A binder at this site had to cover a mixed surface, where greasy side chains such as Phe62 and Ile71 of the target lay among charged ones such as Glu60, Arg67 and Glu69. Beside these strands ran a loop carrying Pro24 and Arg26. The chemical problem was to bury nonpolar surface without stranding charges away from water or a partner.

The target was a putative pterin-4-alpha-carbinolamine dehydratase. Its sequence, with the residues above counted from its start, follows the binder's below.

Starting nanobody, numbered sequentially: QVQLVESGGGLVQPGGSLRLSCVASGFTSYSHVDNWFRQAPGKEREFVAGVLTLMRRTYYADSVKGRFTVSRDDAKNTVYLQMNSLKPEDTGVYYCKRWHEDLQRLLWGQGTQVTVSS

Target: MSHKLTGSARETALAGLPGWTDVPGRNAMTKSFKFADFNAAFGFMTRVALAAEKANHHPEWFNVYNRVEVILSTHDSGGVTDKDIALAQFMESVSGG

Here is the predicted structure of the unmutated complex.
Amino acid sequence: MSHKLTGSARETALAGLPGWTDVPGRNAMTKSFKFADFNAAFGFMTRVALAAEKANHHPEWFNVYNRVEVILSTHDSGGVTDKDIALAQFMESVSGG
Amino acid sequence: QVQLVESGGGLVQPGGSLRLSCVASGFTSYSHVDNWFRQAPGKEREFVAGVLTLMRRTYYADSVKGRFTVSRDDAKNTVYLQMNSLKPEDTGVYYCKRWHEDLQRLLWGQGTQVTVSS
């Protein structure tokens, strides 16, 4: 069972993820990714979808053309957990390409 | 010169309404996240309302749901907070916190005082 990150542990995790910010009013984190075109945005989503399914942990997300807006939270834990941080780190690792 | 300037605060009786504006300078038209916070004397800033642009999702603190509405006018680079059915508990300094696309972070505004009192 994943544990909710709070206090300094949460702040430290988010400091390592530039461009990610809290969703105020929800215990969740969010980032808007911008790509060169739709092909790059969809490719990013496809690579993330495979990782999410392998981890059994999936984002809330929305795509319009070259942008992907992402919300990460662990519903059954009531907030952001290490699962969310790990998926965000994966998203960052594949967003450059 | 990057800045956020809130306006529309003031003194109002319980049950009244105010509309706050947050005007952005030095921001591009795209804003991922826009938020309103408030701070009563002696308390921490607390979340009031927010919006995620692409998903068009709005979020409200439980204490203001049904009474406050957040909205945006992209042409004017402005975020609004319509506050209805105001209560003394809504008294405080209201701040906008707006995403800056080029800096990739949220920036705070200056704040505007709202006082709900008989």

All structures and binding effects here were computed, not measured, and may be mistaken. Each round made one mutation in the reference, the best design up to that point.

Round 1 changed Leu52 to Asn in the binder's CDR2, where the leucine rested against the target's Ile71. The result was a large predicted loss. No reliable pose emerged, so the new contacts were unknown, but a polar amide was probably a poor partner for that hydrocarbon side chain.

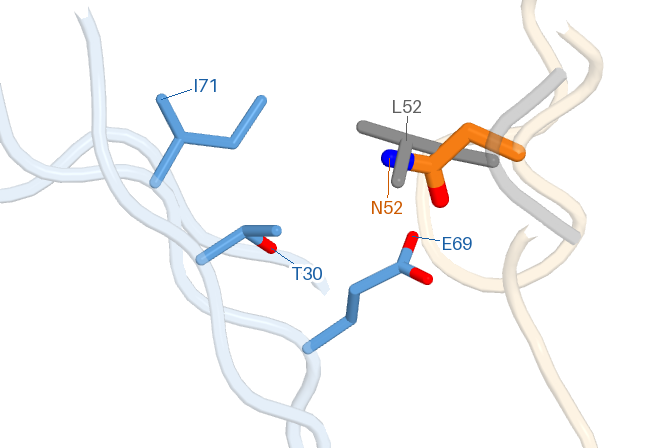
Leu52 to Asn, overlaid on the starting pose near the target's Thr30, Glu69 and Ile71, with the old side chain gray, the new one orange and target residues blue. Dashes in these pictures mark polar contacts in a single prediction; a bond that most other predictions lack is treated as absent in the text.

In round 2 the mutation was Gln104 to Asn, at a CDR3 residue that only grazed the target's Gly19. It ranked higher and became the reference. The shorter amide brushed the target's Pro18 and Gly19, while the binder's Tyr30 and His32 lost hydrogen bonds. These contacts did not explain the gain.

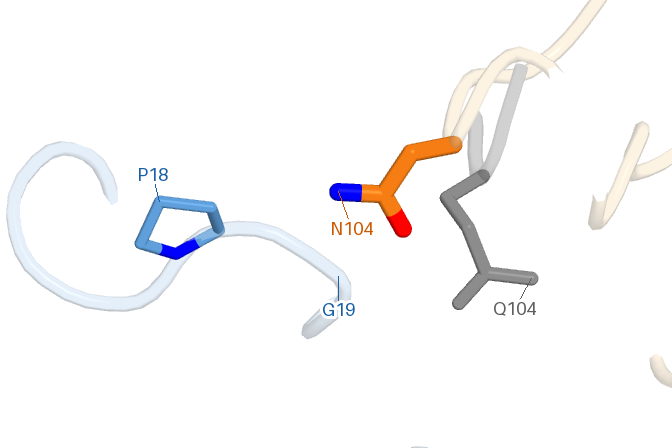
Gln104 to Asn, with the target's Pro18 and Gly19.

Round 3 took Val33 to Asn in CDR1, replacing a side chain that leaned on the target's Pro24. This ranked lower. The asparagine hydrogen-bonded to the target's Thr21 and the backbone of Asp22 and touched Thr30, but binder residues 33, 35 and 59 all lost their hold on Pro24. The new polar bonds apparently did not repay the loss of cover over the proline ring.

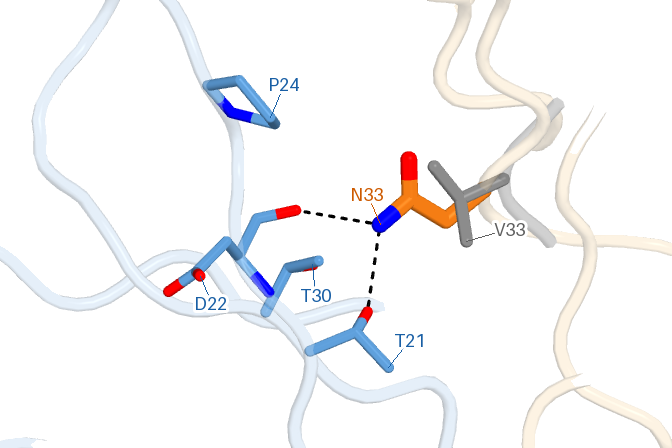
Val33 to Asn, with the target's Thr21, Asp22, Pro24 and Thr30.

The binder's Leu106, in CDR3, scarcely reached the target's Thr21, and round 4 changed it to Phe. A predicted gain followed, and the mutation was kept. The ring lay properly against Thr21, suggesting that it filled space the leucine had left open.

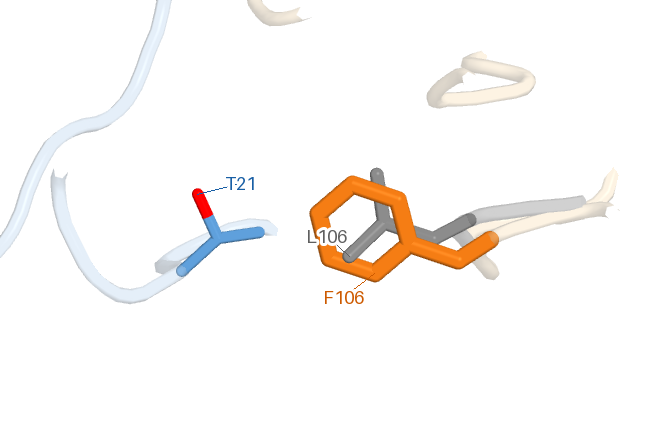
Leu106 to Phe, with the target's Thr21.

In the updated reference, the binder's Asn104 formed a hydrogen bond to the backbone of the target's Gly19. Round 5 changed Asn104 to Tyr, and the design ranked lower. Tyrosine lay against the target's Pro18 and Gly19 without that bond, so added bulk seemed a poor trade at this loop.

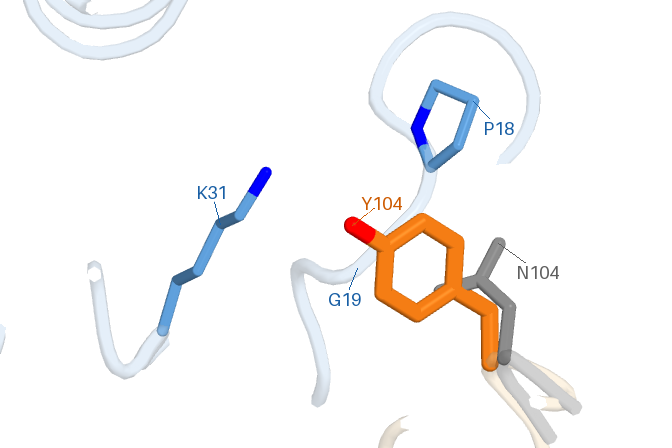
Asn104 to Tyr, with the target's Pro18, Gly19 and Lys31.

Round 6 changed Leu54 to Val in CDR2. The leucine nestled among the target's Phe62, Val64, Arg67 and Glu69, and its backbone hydrogen-bonded to Glu69. The predicted loss was large. Valine kept the backbone bond and the contacts with Phe62 and Glu69, but was probably too short to reach Val64 and Arg67. The binder's Tyr30 and His32 regained their hydrogen bonds without rescuing the design.

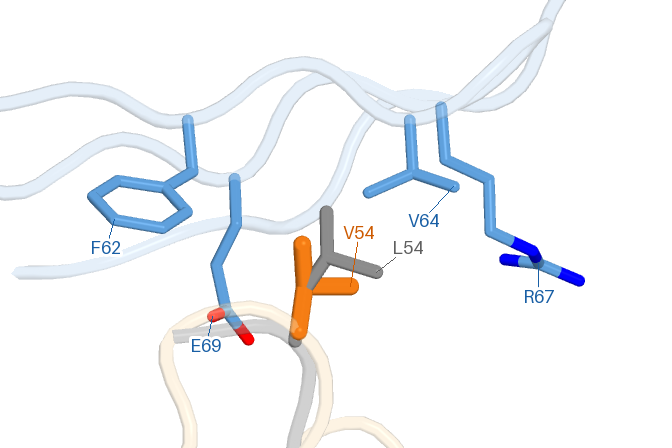
Leu54 to Val, with the target's Phe62, Val64, Arg67 and Glu69.

Round 7 tested Tyr59 to Arg, at a CDR2 ring that spanned the target's Val23, Pro24 and Arg26. It ranked far lower. Arginine still lay along the loop, but it left Val23 and brought a positive charge close to Arg26, a likely source of repulsion. The binder's Leu54 also lost touch with the target's Arg67.

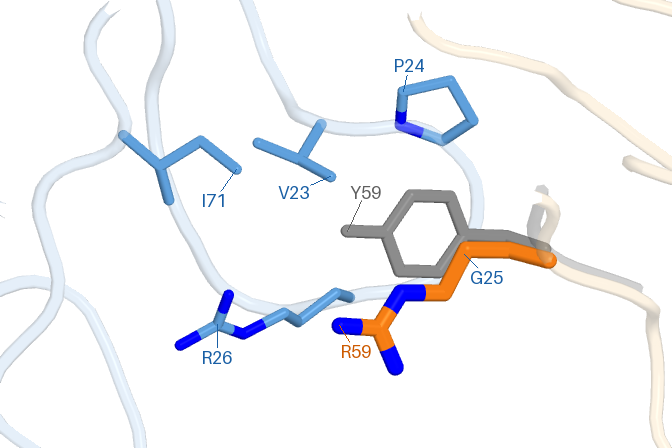
Tyr59 to Arg, with the target's Val23, Pro24, Gly25, Arg26 and Ile71.

Round 8 returned to the binder residue bonded to the backbone of the target's Gly19, changing Asn104 to Leu. This was a predicted loss. Leucine, similar in size but unable to hydrogen-bond through its side chain, only skimmed the target's Pro18 and Gly19. Taken with glutamine and tyrosine, it suggested a preference for a short polar group here.

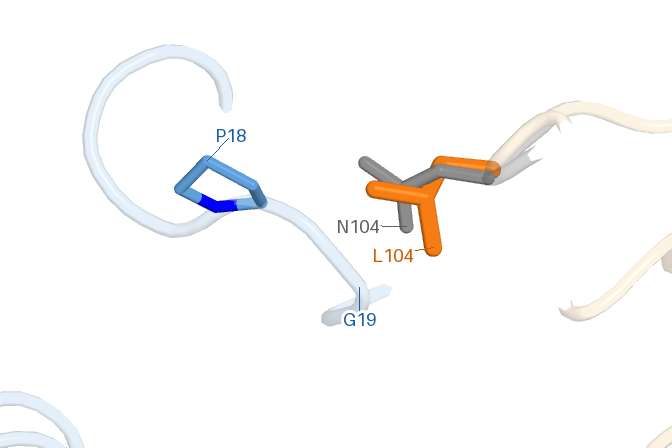
Asn104 to Leu, with the target's Pro18 and Gly19.

In round 9, Asn35 to Ser altered a CDR1 residue that touched the target's Pro24. The variant ranked higher and replaced the reference. Serine kept that contact, although the binder's Tyr59 lost its own with the proline. A smaller side chain may have fitted more comfortably, but the contacts gave no clear reason.

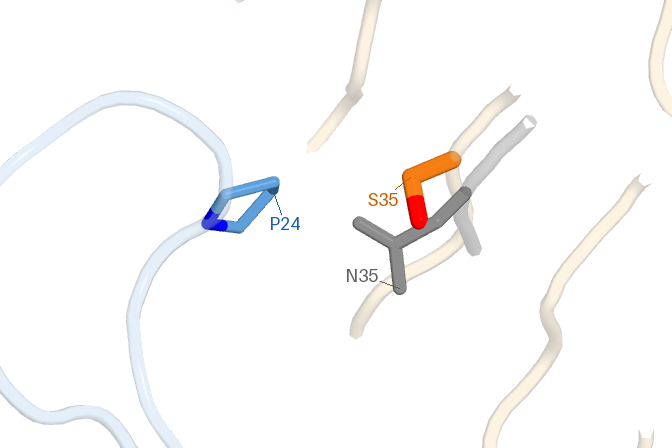
Asn35 to Ser, with the target's Pro24.

The binder's Tyr30, in CDR1, lay against the target's Arg67 until round 10 changed it to Arg. A large predicted loss resulted. The contact survived but now paired two positive charges, and their repulsion probably outweighed the hydrogen bonds that the binder's His32 gained with the target's Thr30 and Glu69.

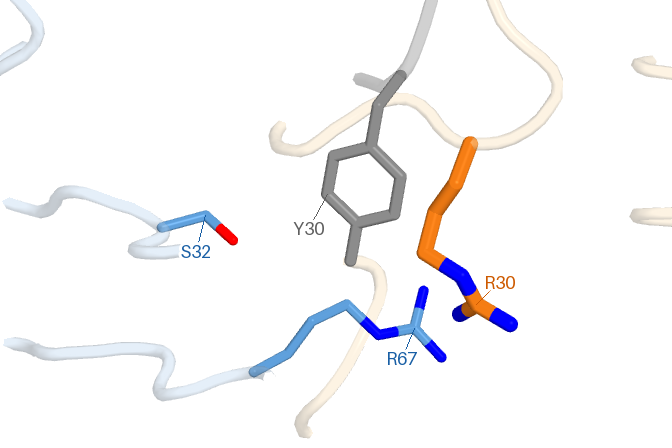
Tyr30 to Arg, with the target's Ser32 and Arg67.

Round 11 changed Val51 to Asp, at a CDR2 position in only faint contact with the target's Pro24. The design ranked far lower. Aspartate made no lasting target contact, and the binder's Asn104 lost its bond to the target's Gly19. So small a change at the interface hardly accounted for the result, and the charge may instead have disturbed the nanobody's own packing.

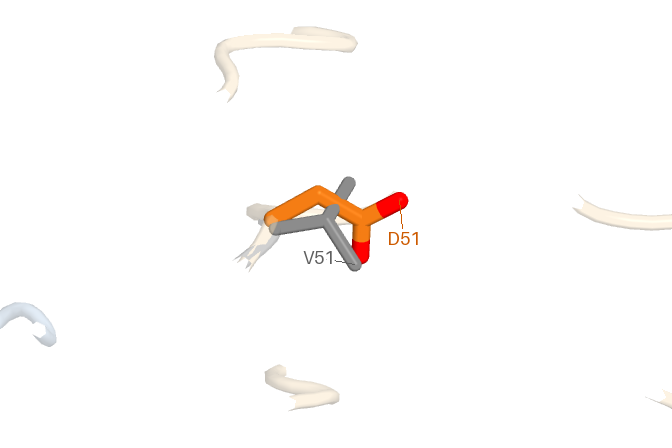
Val51 to Asp, with no target residue near enough to be drawn.

Round 12 made the mutation His32 to Val in CDR1, where the histidine lay across the target's Thr30, Lys31 and Ser32. It brought a large predicted loss. Valine touched the target's Ser32 and Glu69 but neither Thr30 nor Lys31, and the binder's Ser35 came away from Pro24. A flat, polar ring presumably matched this polar strand better than a short hydrocarbon branch.

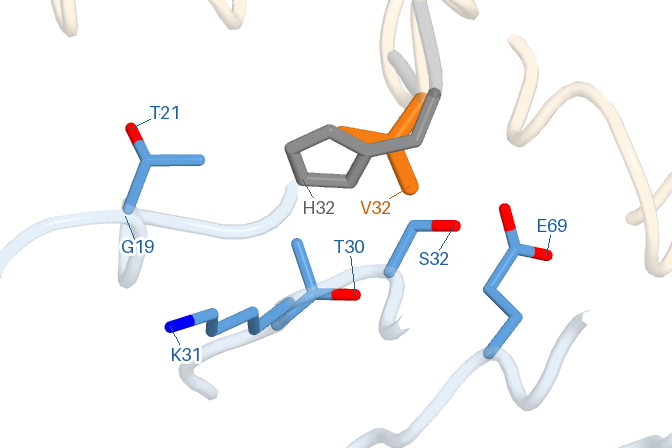
His32 to Val, with the target's Gly19, Thr21, Thr30, Lys31, Ser32 and Glu69.

Round 13 revisited the CDR2 leucine resting on the target's Ile71, changing Leu52 to Phe. This ranked higher and was carried forward. The ring kept Ile71 and also reached the target's Val23, Thr30 and Glu69, bridging loop and strands. Elsewhere the binder's His32 bonded to Thr30 and its Phe37 met Pro24, while Trp99 and Asn104 let go of the target's Gly19. Set beside the asparagine of round 1, this suggested a roomy spot that rewarded nonpolar bulk.

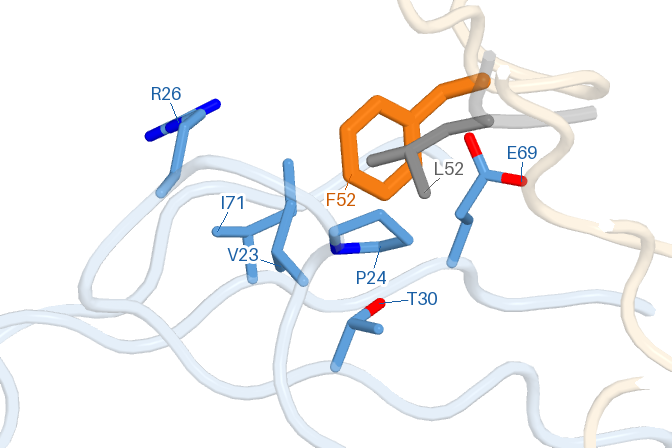
Leu52 to Phe, with the target's Val23, Pro24, Arg26, Thr30, Glu69 and Ile71.

By then the binder's Phe106 touched both Thr21 and Pro24 of the target. Round 14 changed Phe106 back to Leu, and the variant ranked far lower. Leucine reached only Thr21, and the binder's Val33 also lost Pro24. As in round 4, the larger ring seemed to cover this loop better.

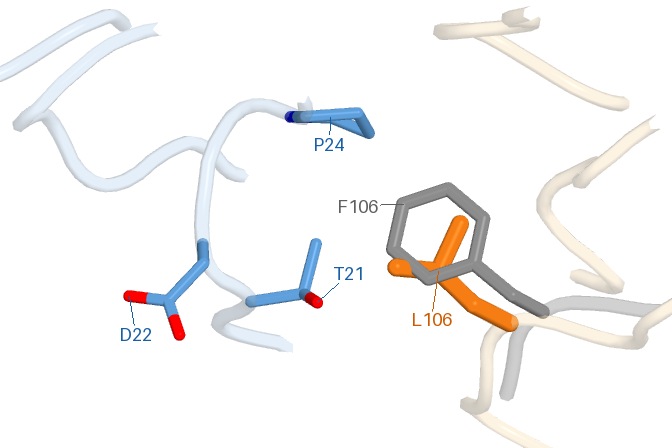
Phe106 to Leu, with the target's Thr21, Asp22 and Pro24.

Round 15 changed Leu54 to Phe, at a binder residue now contacting the target's Phe62, Asn63, Val64, Arg67 and Glu69. The outcome was a large predicted loss. Phenylalanine kept the backbone bond and all those neighbors except Asn63, while the binder's Phe52 lost Glu69. Since valine had also fared badly, shape probably mattered here more than greasiness alone.

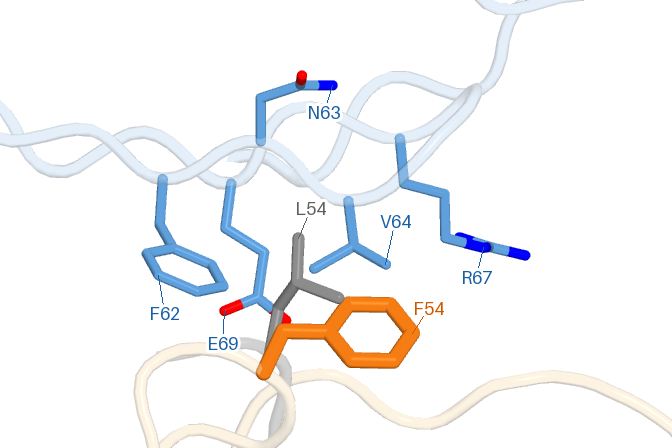
Leu54 to Phe, with the target's Phe62, Asn63, Val64, Arg67 and Glu69.

Round 16 took the same well-surrounded residue, Leu54, to Ser. It ranked lower, though the drop was less steep than with valine or phenylalanine. Serine gave up the target's Asn63, Val64 and Arg67, the binder's Phe52 lost contacts, and its Met55 lost a backbone bond to Glu69. New hydrogen bonds from the binder's Ser54 and Tyr30 to the target's Glu69 may have partly offset the poorer fit.

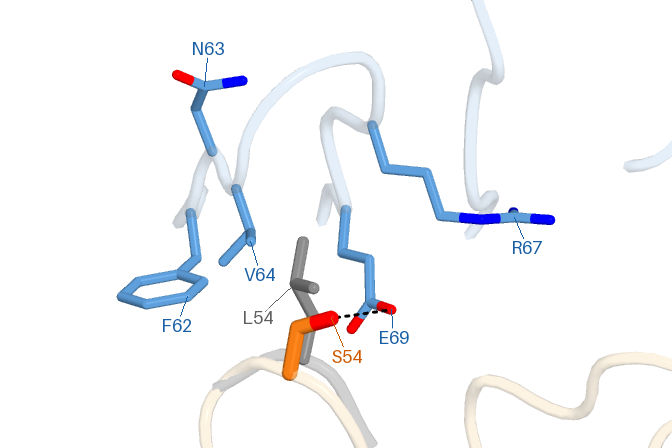
Leu54 to Ser, with the target's Phe62, Asn63, Val64, Arg67 and Glu69.

Round 17 changed Glu101 to Ser in CDR3, where the glutamate formed a salt bridge with the target's Arg67. This was a predicted loss. Serine held no consistent contact with the target, most likely because it had neither the reach nor the charge to engage the arginine.

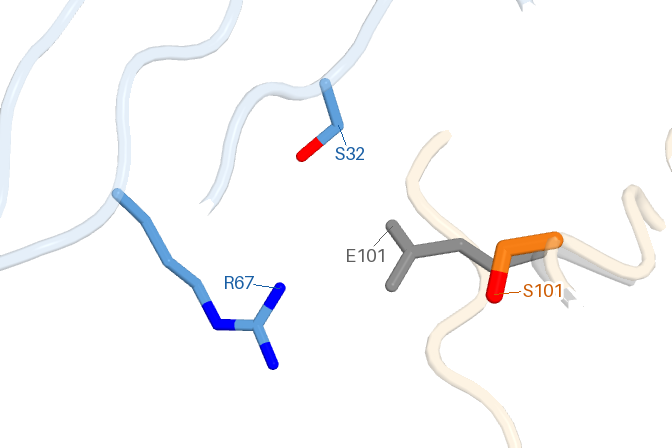
Glu101 to Ser, with the target's Ser32 and Arg67.

The best design was therefore the reference from round 13, carrying Asn35 to Ser, Leu52 to Phe, Gln104 to Asn and Leu106 to Phe. It ranked far higher than the start, and its interface was predicted with confidence.

Final nanobody: QVQLVESGGGLVQPGGSLRLSCVASGFTSYSHVDSWFRQAPGKEREFVAGVFTLMRRTYYADSVKGRFTVSRDDAKNTVYLQMNSLKPEDTGVYYCKRWHEDLNRFLWGQGTQVTVSS

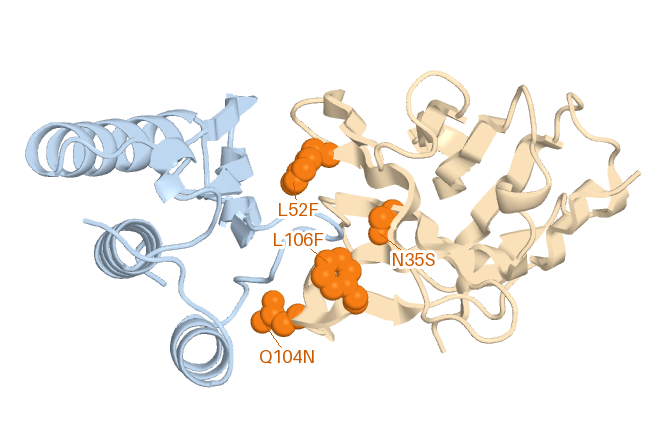
The final complex, with the target pale blue, the binder pale orange and the side chains that differ from the start as orange spheres.

For this target, the predictions favored a close-fitting nonpolar center in CDR2: phenylalanine at binder position 52 over the target's Ile71, and leucine at 54 beside Phe62 and Val64. The backbones of Leu54 and Met55 bonded to the target's Glu69, though Met55 itself was never varied. Along the target's loop from Thr21 to Arg26, the preferred binder residues were Val33, a small Ser35 and the rings of Tyr59 and Phe106. His32 suited the polar strand, and Tyr30 and the acidic Glu101 suited the target's Arg67. Asparagine did best at 104, although its hydrogen bond was absent from the final model.

The predictions disfavored positive charge facing the target's Arg26 or Arg67, an acid at binder position 51, polar amides at 33 or 52, and each departure from leucine tried at 54. Extra hydrogen bonds did not make up for lost packing or clashing charges.